# Side-chain changes in a minibinder against ribonuclease H

Target, ribonuclease H from Alphaproteobacteria: MKTTAFENLNCIIYTDGACLGNPGKGGWAAVIIEPSGEREIVGCEKFTTNNRMELMAVIRALKEIKPNSQISLFSDSKYVIDGITKWIKNWKMNNWQTASKKQIKNLDLWKDLDELTSKFEITWNWVKGHSTDEYNNKVDRLARNEAERII

Starting binder, 64 residues: QTPEEVRRIIKRIRPLIRLAKVRLKQAREDPNSTRRKRIRIILSIIELTIELIEAIIELIRLLQ

Structure prediction before any mutation:
Amino acid sequence: MKTTAFENLNCIIYTDGACLGNPGKGGWAAVIIEPSGEREIVGCEKFTTNNRMELMAVIRALKEIKPNSQISLFSDSKYVIDGITKWIKNWKMNNWQTASKKQIKNLDLWKDLDELTSKFEITWNWVKGHSTDEYNNKVDRLARNEAERII
Amino acid sequence: QTPEEVRRIIKRIRPLIRLAKVRLKQAREDPNSTRRKRIRIILSIIELTIELIEAIIELIRLLQ
Repeated sequence: MKTTAFENLNCIIYTDGACLGNPGKGGWAAVIIEPSGEREIVGCEKFTTNNRMELMAVIRALKEIKPNSQISLFSDSKYVIDGITKWIKNWKMNNWQTASKKQIKNLDLWKDLDELTSKFEITWNWVKGHSTDEYNNKVDRLARNEAERII
Repeated sequence: QTPEEVRRIIKRIRPLIRLAKVRLKQAREDPNSTRRKRIRIILSIIELTIELIEAIIELIRLLQ
């Protein structure tokens, strides 16, 4: 018997961001895998940074998912993974400042991500970039292609 | 049955297998999780099992 409650128990997300120059033309992508199948989302920005695109990929993917879902998210960005699993607690305790009381880079996106993650149960997984993981390789190509499509 | 129909069912099965591998790994790596989290992992595995059984039944139907 399949429950139709508002909870999605099975969701995998792969994310990646790319930038042709830092700053420069950027793209982001996510692959979302659910029991019904898999789908891709992409986007681009004309003038951005690699780390912003990595964060944007996660943010945009999470906006596609029903609240109260169980998510396993995979990223090859140590910036994203370390930020959300290690740094963000201290940032929040320090009123969104570094230990030296400097402004956090990409603070706007970090605040957006923090708010979004409260809606889900997320397991964060780091994966080695340019490895044999077919989905991580796919999302890497999608993000790079989006950045390259900007004229 | 046609190769196209078989490919379509395999395309439905692949994400289910990927999800199952991730959930089974999660269950092995966090055996001391809260009761609520453990129940959710069990429910997710049951969901995947039902979907896989449904896909396998469809494949058997096509091979007859």

The site spans target strand residues, including N10, I12, Y14, S72 and F74, and the P35 loop. The binder's first helix lies across it, with the second alongside. Nothing here was measured: all structures and outcomes are computed predictions.

Each mutant is compared with its parent, the best design so far. All changes are in the binder.

## L19I

True or false: L19I would boost predicted affinity.

Result: True, it rises, and I19 is kept.

This first-helix residue still packs against target N10, I12 and P35, plus I33 and E34, but leaves C11. Isoleucine branches nearer the backbone and may fit this largely nonpolar patch better. Binder Q26 also switches its hydrogen bond from target T123 to S72.

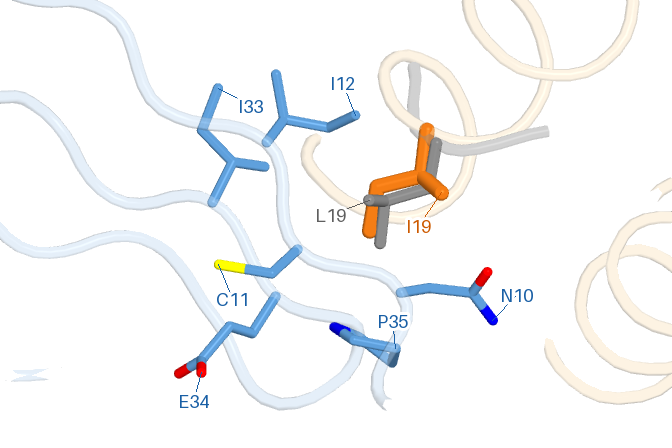
L19I near target N10, I12 and P35, with the old side chain gray, the new orange and the target blue. These views use one predicted model apiece and draw its polar contacts as dashes; the discussion ignores those that don't recur across predictions.

## V22I

Where does V22I stand against the parent in predicted binding?

Result: Behind, so V22 stays.

Both side chains pack against target I12 and F74. One turn away, however, binder R18 loses its hydrogen bond to target Y14 and its salt bridge to D133. The extra bulk may disturb this parent's fit.

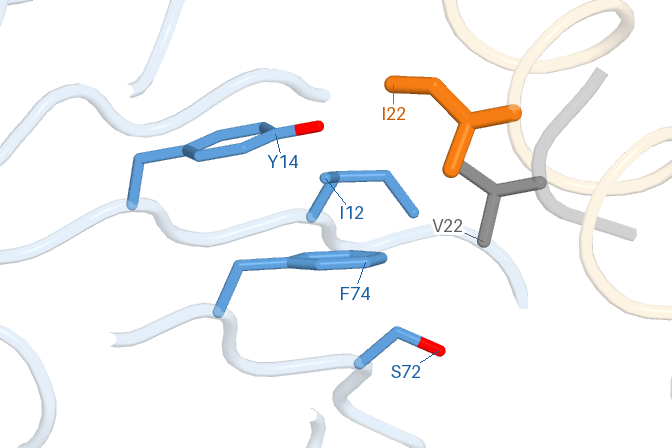
V22I beside target I12, Y14, S72 and F74.

## R12I + Q26M + L48M

Verdict on R12I + Q26M + L48M?

Result: Strongly detrimental to predicted binding, and discarded.

No reliable pose emerges. In the parent, R12 and L48 only graze the target, while Q26 hydrogen-bonds to target S72. Methionine is poorly suited to that bond, but the blame cannot be assigned to one change.

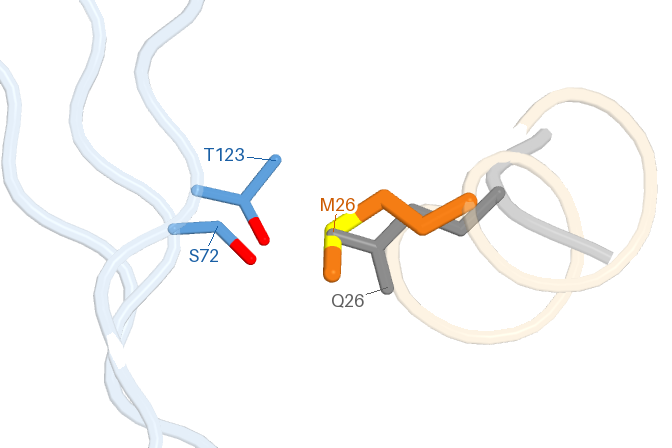
Q26M with target S72 and T123.

## R18H + L24F + Q26E

Should R18H + L24F + Q26E go into affinity maturation?

Result: Yes; modelled binding improves, and all three are kept.

H18 gives up arginine's salt bridge to target D133, retains the Y14 hydrogen bond and packs against both Y14 and Y135. Its ring plausibly suits these tyrosines. E26 still bonds to target S72, which binder R23 now also reaches, and position 24 remains without a steady contact. The credit belongs to the set.

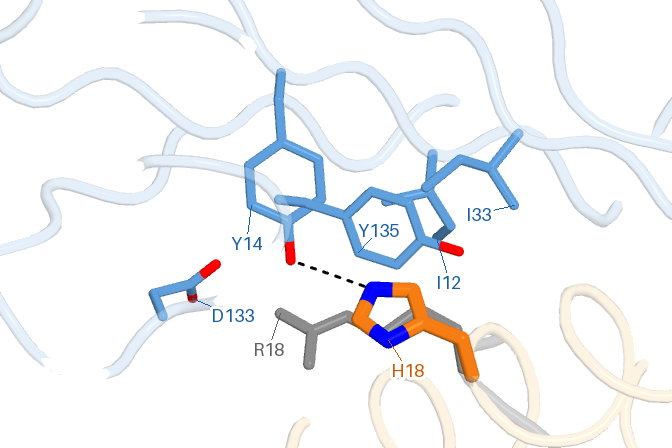
R18H among target Y14, D133 and Y135.

## P15A

True or false: P15A would raise predicted affinity.

Result: False; it stays level, and P15 remains.

Proline and alanine both rest on target G37. Alanine usually suits a helix better, but either compact residue appears adequate here.

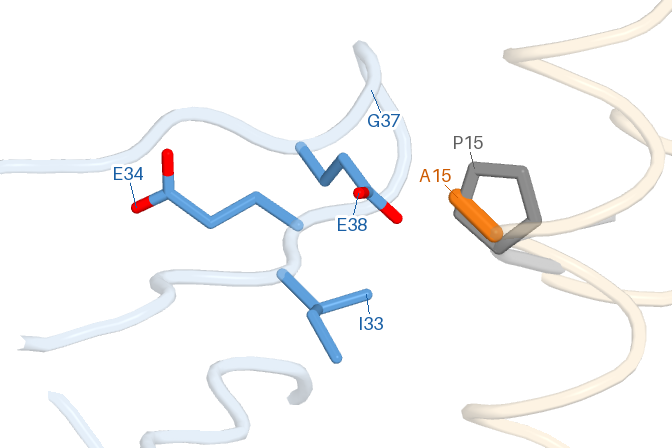
P15A near target G37 and E38.

## E51Q

How does E51Q compare with the parent in computed binding?

Result: Level, so the parent stands.

In the second helix, E51 has no steady contact, and neutral Q51 only brushes target P35. Elsewhere, hydrogen bonds to target N10 disappear and one to T123 forms, perhaps offsetting each other.

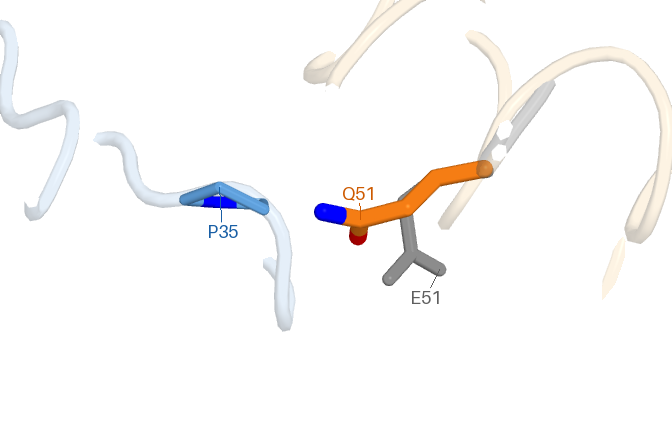
E51Q beside target P35.

## Q1S + E47S + E51Q

What is the verdict on Q1S + E47S + E51Q?

Result: Beneficial in the prediction; all three carry forward.

Shortening E47 to serine removes its hydrogen bond to target N10, while binder S44 trades a backbone bond to N10 for a bond to target Q70. Position 1 stays off the interface, and Q51 grazes target P35. E51Q alone was neutral, suggesting that one or both other changes matter, though the contacts do not explain the gain.

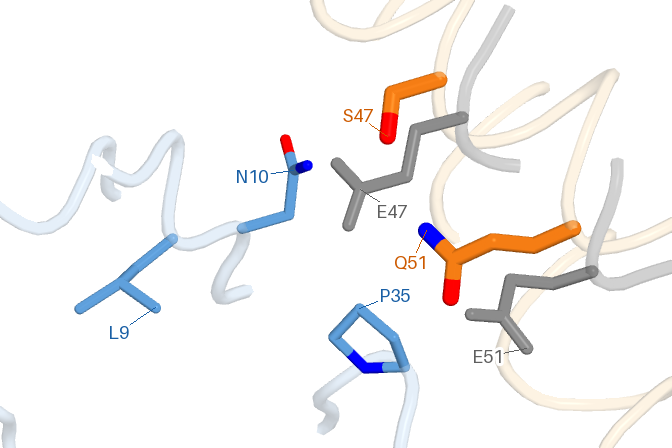
E47S + E51Q with target L9, N10 and P35.

## P15Y + K37Q + L48F

Does P15Y + K37Q + L48F belong in the next round?

Result: No; predicted binding weakens, and the set is dropped.

Where proline rested on target G37, Y15 reaches the N10 backbone and packs against I33, E34 and P35. Q37 loses lysine's faint contacts, and F48 packs on target N10. The pose shifts, pulling binder L16 and I19 off some partners. Tyrosine may be too large for position 15.

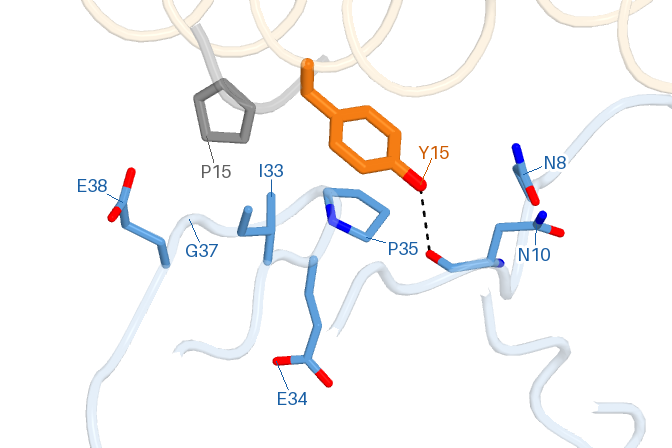
P15Y with target N10, I33, E34, P35 and G37.

## P15A + V22I + S33A + I41Q

True or false: P15A + V22I + S33A + I41Q would increase modelled affinity.

Result: True, and this becomes the parent.

A15 still meets target G37, and I22 still meets I12 and F74. Neither A33 in the binder's loop nor Q41 contacts the target steadily, but binder R12 now packs on target P35 and bonds to its backbone. V22I alone was unfavorable when position 18 was arginine, so its effect may depend on context, or its companions may outweigh it.

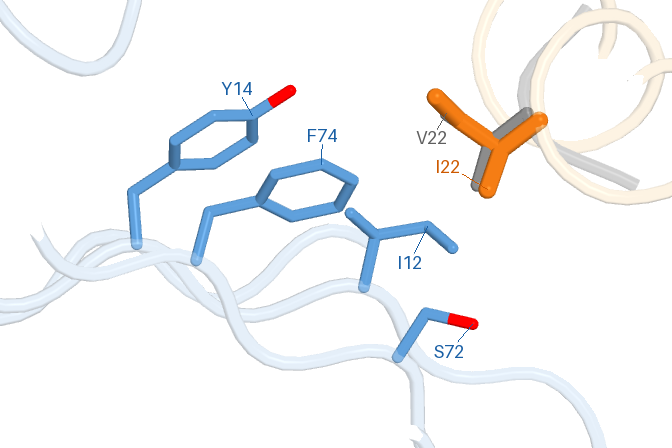
V22I with target I12, Y14, S72 and F74.

## R12E + S47Y + L48Y

Where does R12E + S47Y + L48Y fall in predicted binding?

Result: Behind the parent, which is retained.

Glutamate cannot donate arginine's hydrogen bond to the target P35 backbone and instead lies against S36. Y47 adds packing on target E7, and Y48 bonds to N10, yet binder I19 loses target N10 and I12. Peripheral gains may be costing central packing.

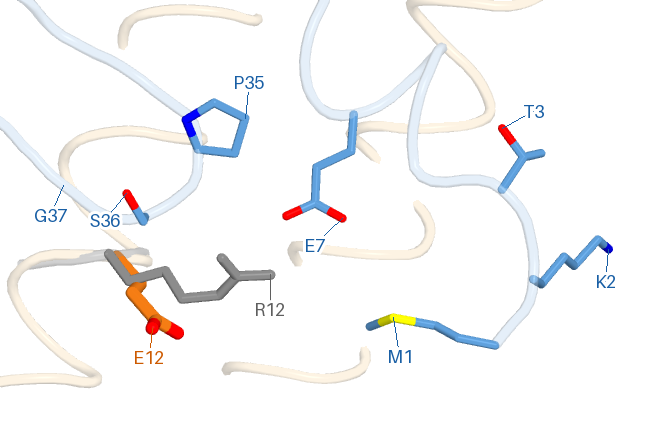
R12E near target P35, S36 and G37.

## A15E + R23E + E26A

Verdict on A15E + R23E + E26A?

Result: Highly detrimental in the model, and set aside.

No trustworthy pose is found. In the parent, R23 hydrogen-bonds to target N10, S72 and the Q70 backbone, and E26 also bonds to S72. Reversing one charge and truncating the other side chain probably dismantles this network. E15 also brings bulk and charge to the spot facing target G37.

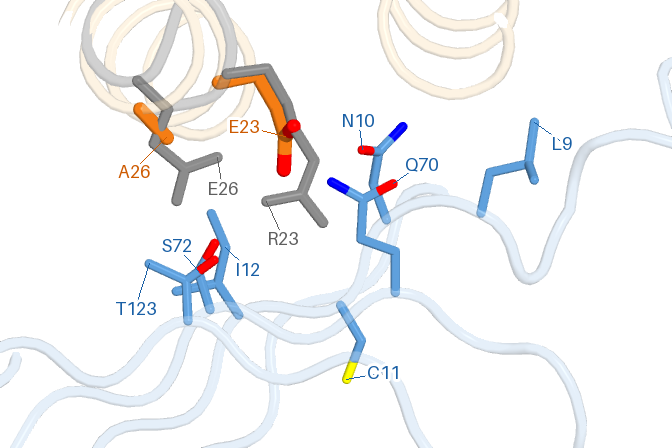
R23E + E26A with target N10, Q70 and S72.

## E5R

Should E5R go into affinity maturation?

Result: Optional; predicted binding is unaffected, and E5 stays.

Neither residue contacts the target steadily, which probably explains why this charge reversal is tolerated.

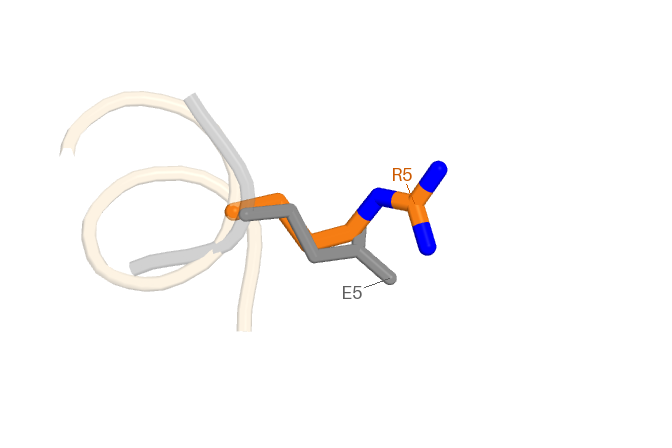
E5R, with no target residue close enough to draw.

## R12Y + I22L + E26D + E54Y

True or false: R12Y + I22L + E26D + E54Y would boost computed affinity.

Result: False; it drops sharply, and none is kept.

The binder docks differently. Y12 bonds to the target N10 backbone instead of P35's, and L22 leaves target I12 and F74 for D133. The shorter D26 misses target S72, while Y54 grazes N8 and L9. With the whole binder displaced, no single cause stands out.

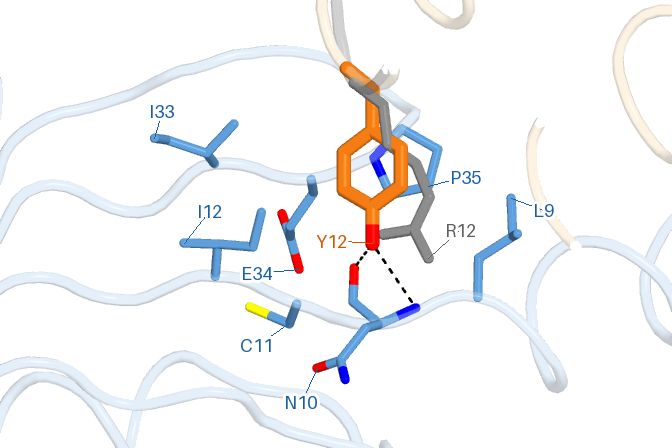
R12Y near target N10, I33 and P35, with the old binder laid onto the new pose.

## I22F + L48W + A55P

How does I22F + L48W + A55P compare in predicted binding?

Result: Far behind, so the parent remains.

F22 adds target S72 to its packing partners, and W48 adds P35. The pose shifts, however: binder I19 leaves target N10, and R23 loses the Q70 backbone. The rings may crowd the interface, while proline at position 55, away from the target, may distort the second helix.

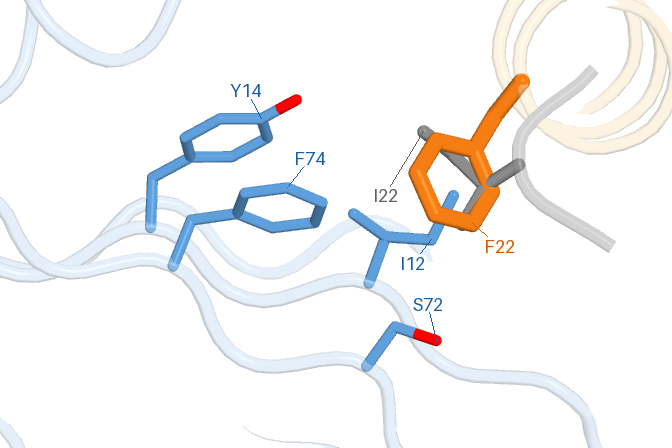
I22F against target I12, S72 and F74.

## E5R + A20L

What is the verdict on E5R + A20L?

Result: Beneficial for predicted binding; both are adopted.

Neither position has a steady target contact before or after, so contacts offer no explanation. E5R alone was neutral on this parent, pointing to A20L, by itself or with R5. Leucine might improve the binder's internal packing.

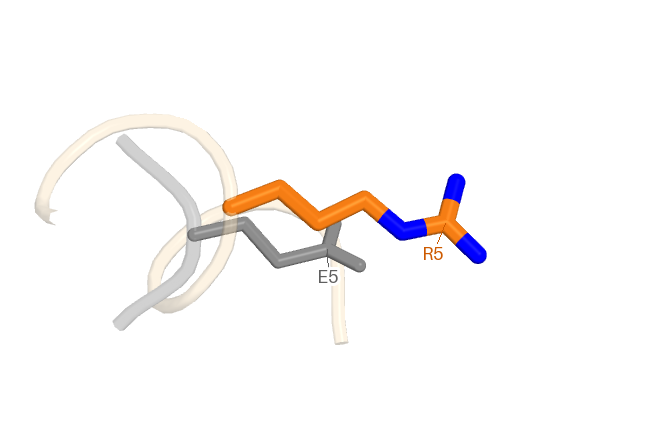
E5R, with no target residue near enough to show.

## Q51E

Should Q51E enter the next round?

Result: Optional; expected binding is unchanged, and Q51 stays.

Glutamine grazes target P35, and glutamate grazes N8 and P35. As with E51Q, charge seems unimportant at this edge.

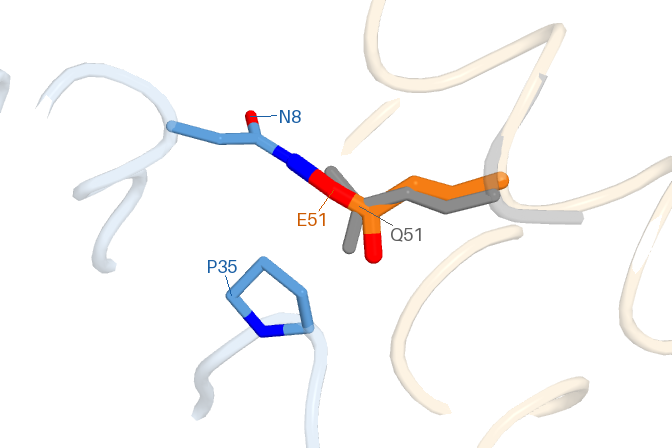
Q51E beside target N8 and P35.

## What this target wants

The best design is the mutant that added E5R + A20L, with a confidently modelled interface and far better predicted binding than the start.

Final sequence: STPERVRRIIKRIRALIHILKIRFKEAREDPNATRRKRIRQILSIISLTIQLIEAIIELIRLLQ

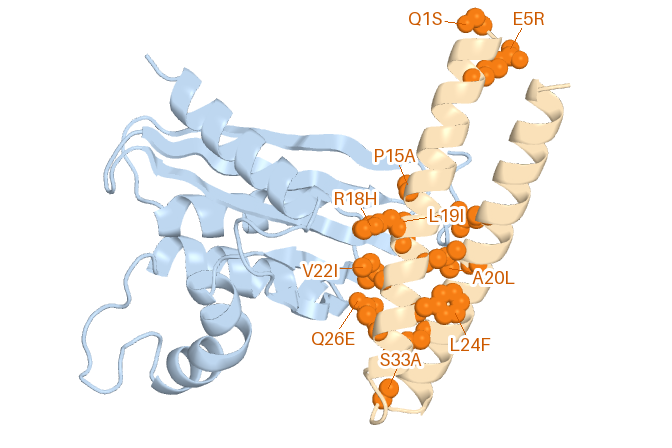
The final complex, with the target pale blue, the binder pale orange and side chains differing from the start as orange spheres.

The predictions favor a first helix with medium-sized aliphatic residues at its center: binder I19 against target I12 and I33, I22 against I12 and F74, and L16 against P35. Alanine or proline suits position 15, facing target G37.

Around this patch, they favor polar side chains: binder R12 bonding to the target P35 backbone, H18 meeting Y14 and Y135, R23 linking N10, Q70 and S72, and glutamate or glutamine at 26 reaching S72. From the second helix, R40 forms a salt bridge with target E121, and L48 packs on N10. Binder positions 5 and 51 tolerate charge changes, and L20 may help indirectly.

The predictions argue against aromatic residues at binder positions 12, 15, 22 and 48, acidic ones at 12, 15 and 23, shortened or nonpolar ones at 26, and proline within the second helix. These warnings all come from combined changes, so each is tentative.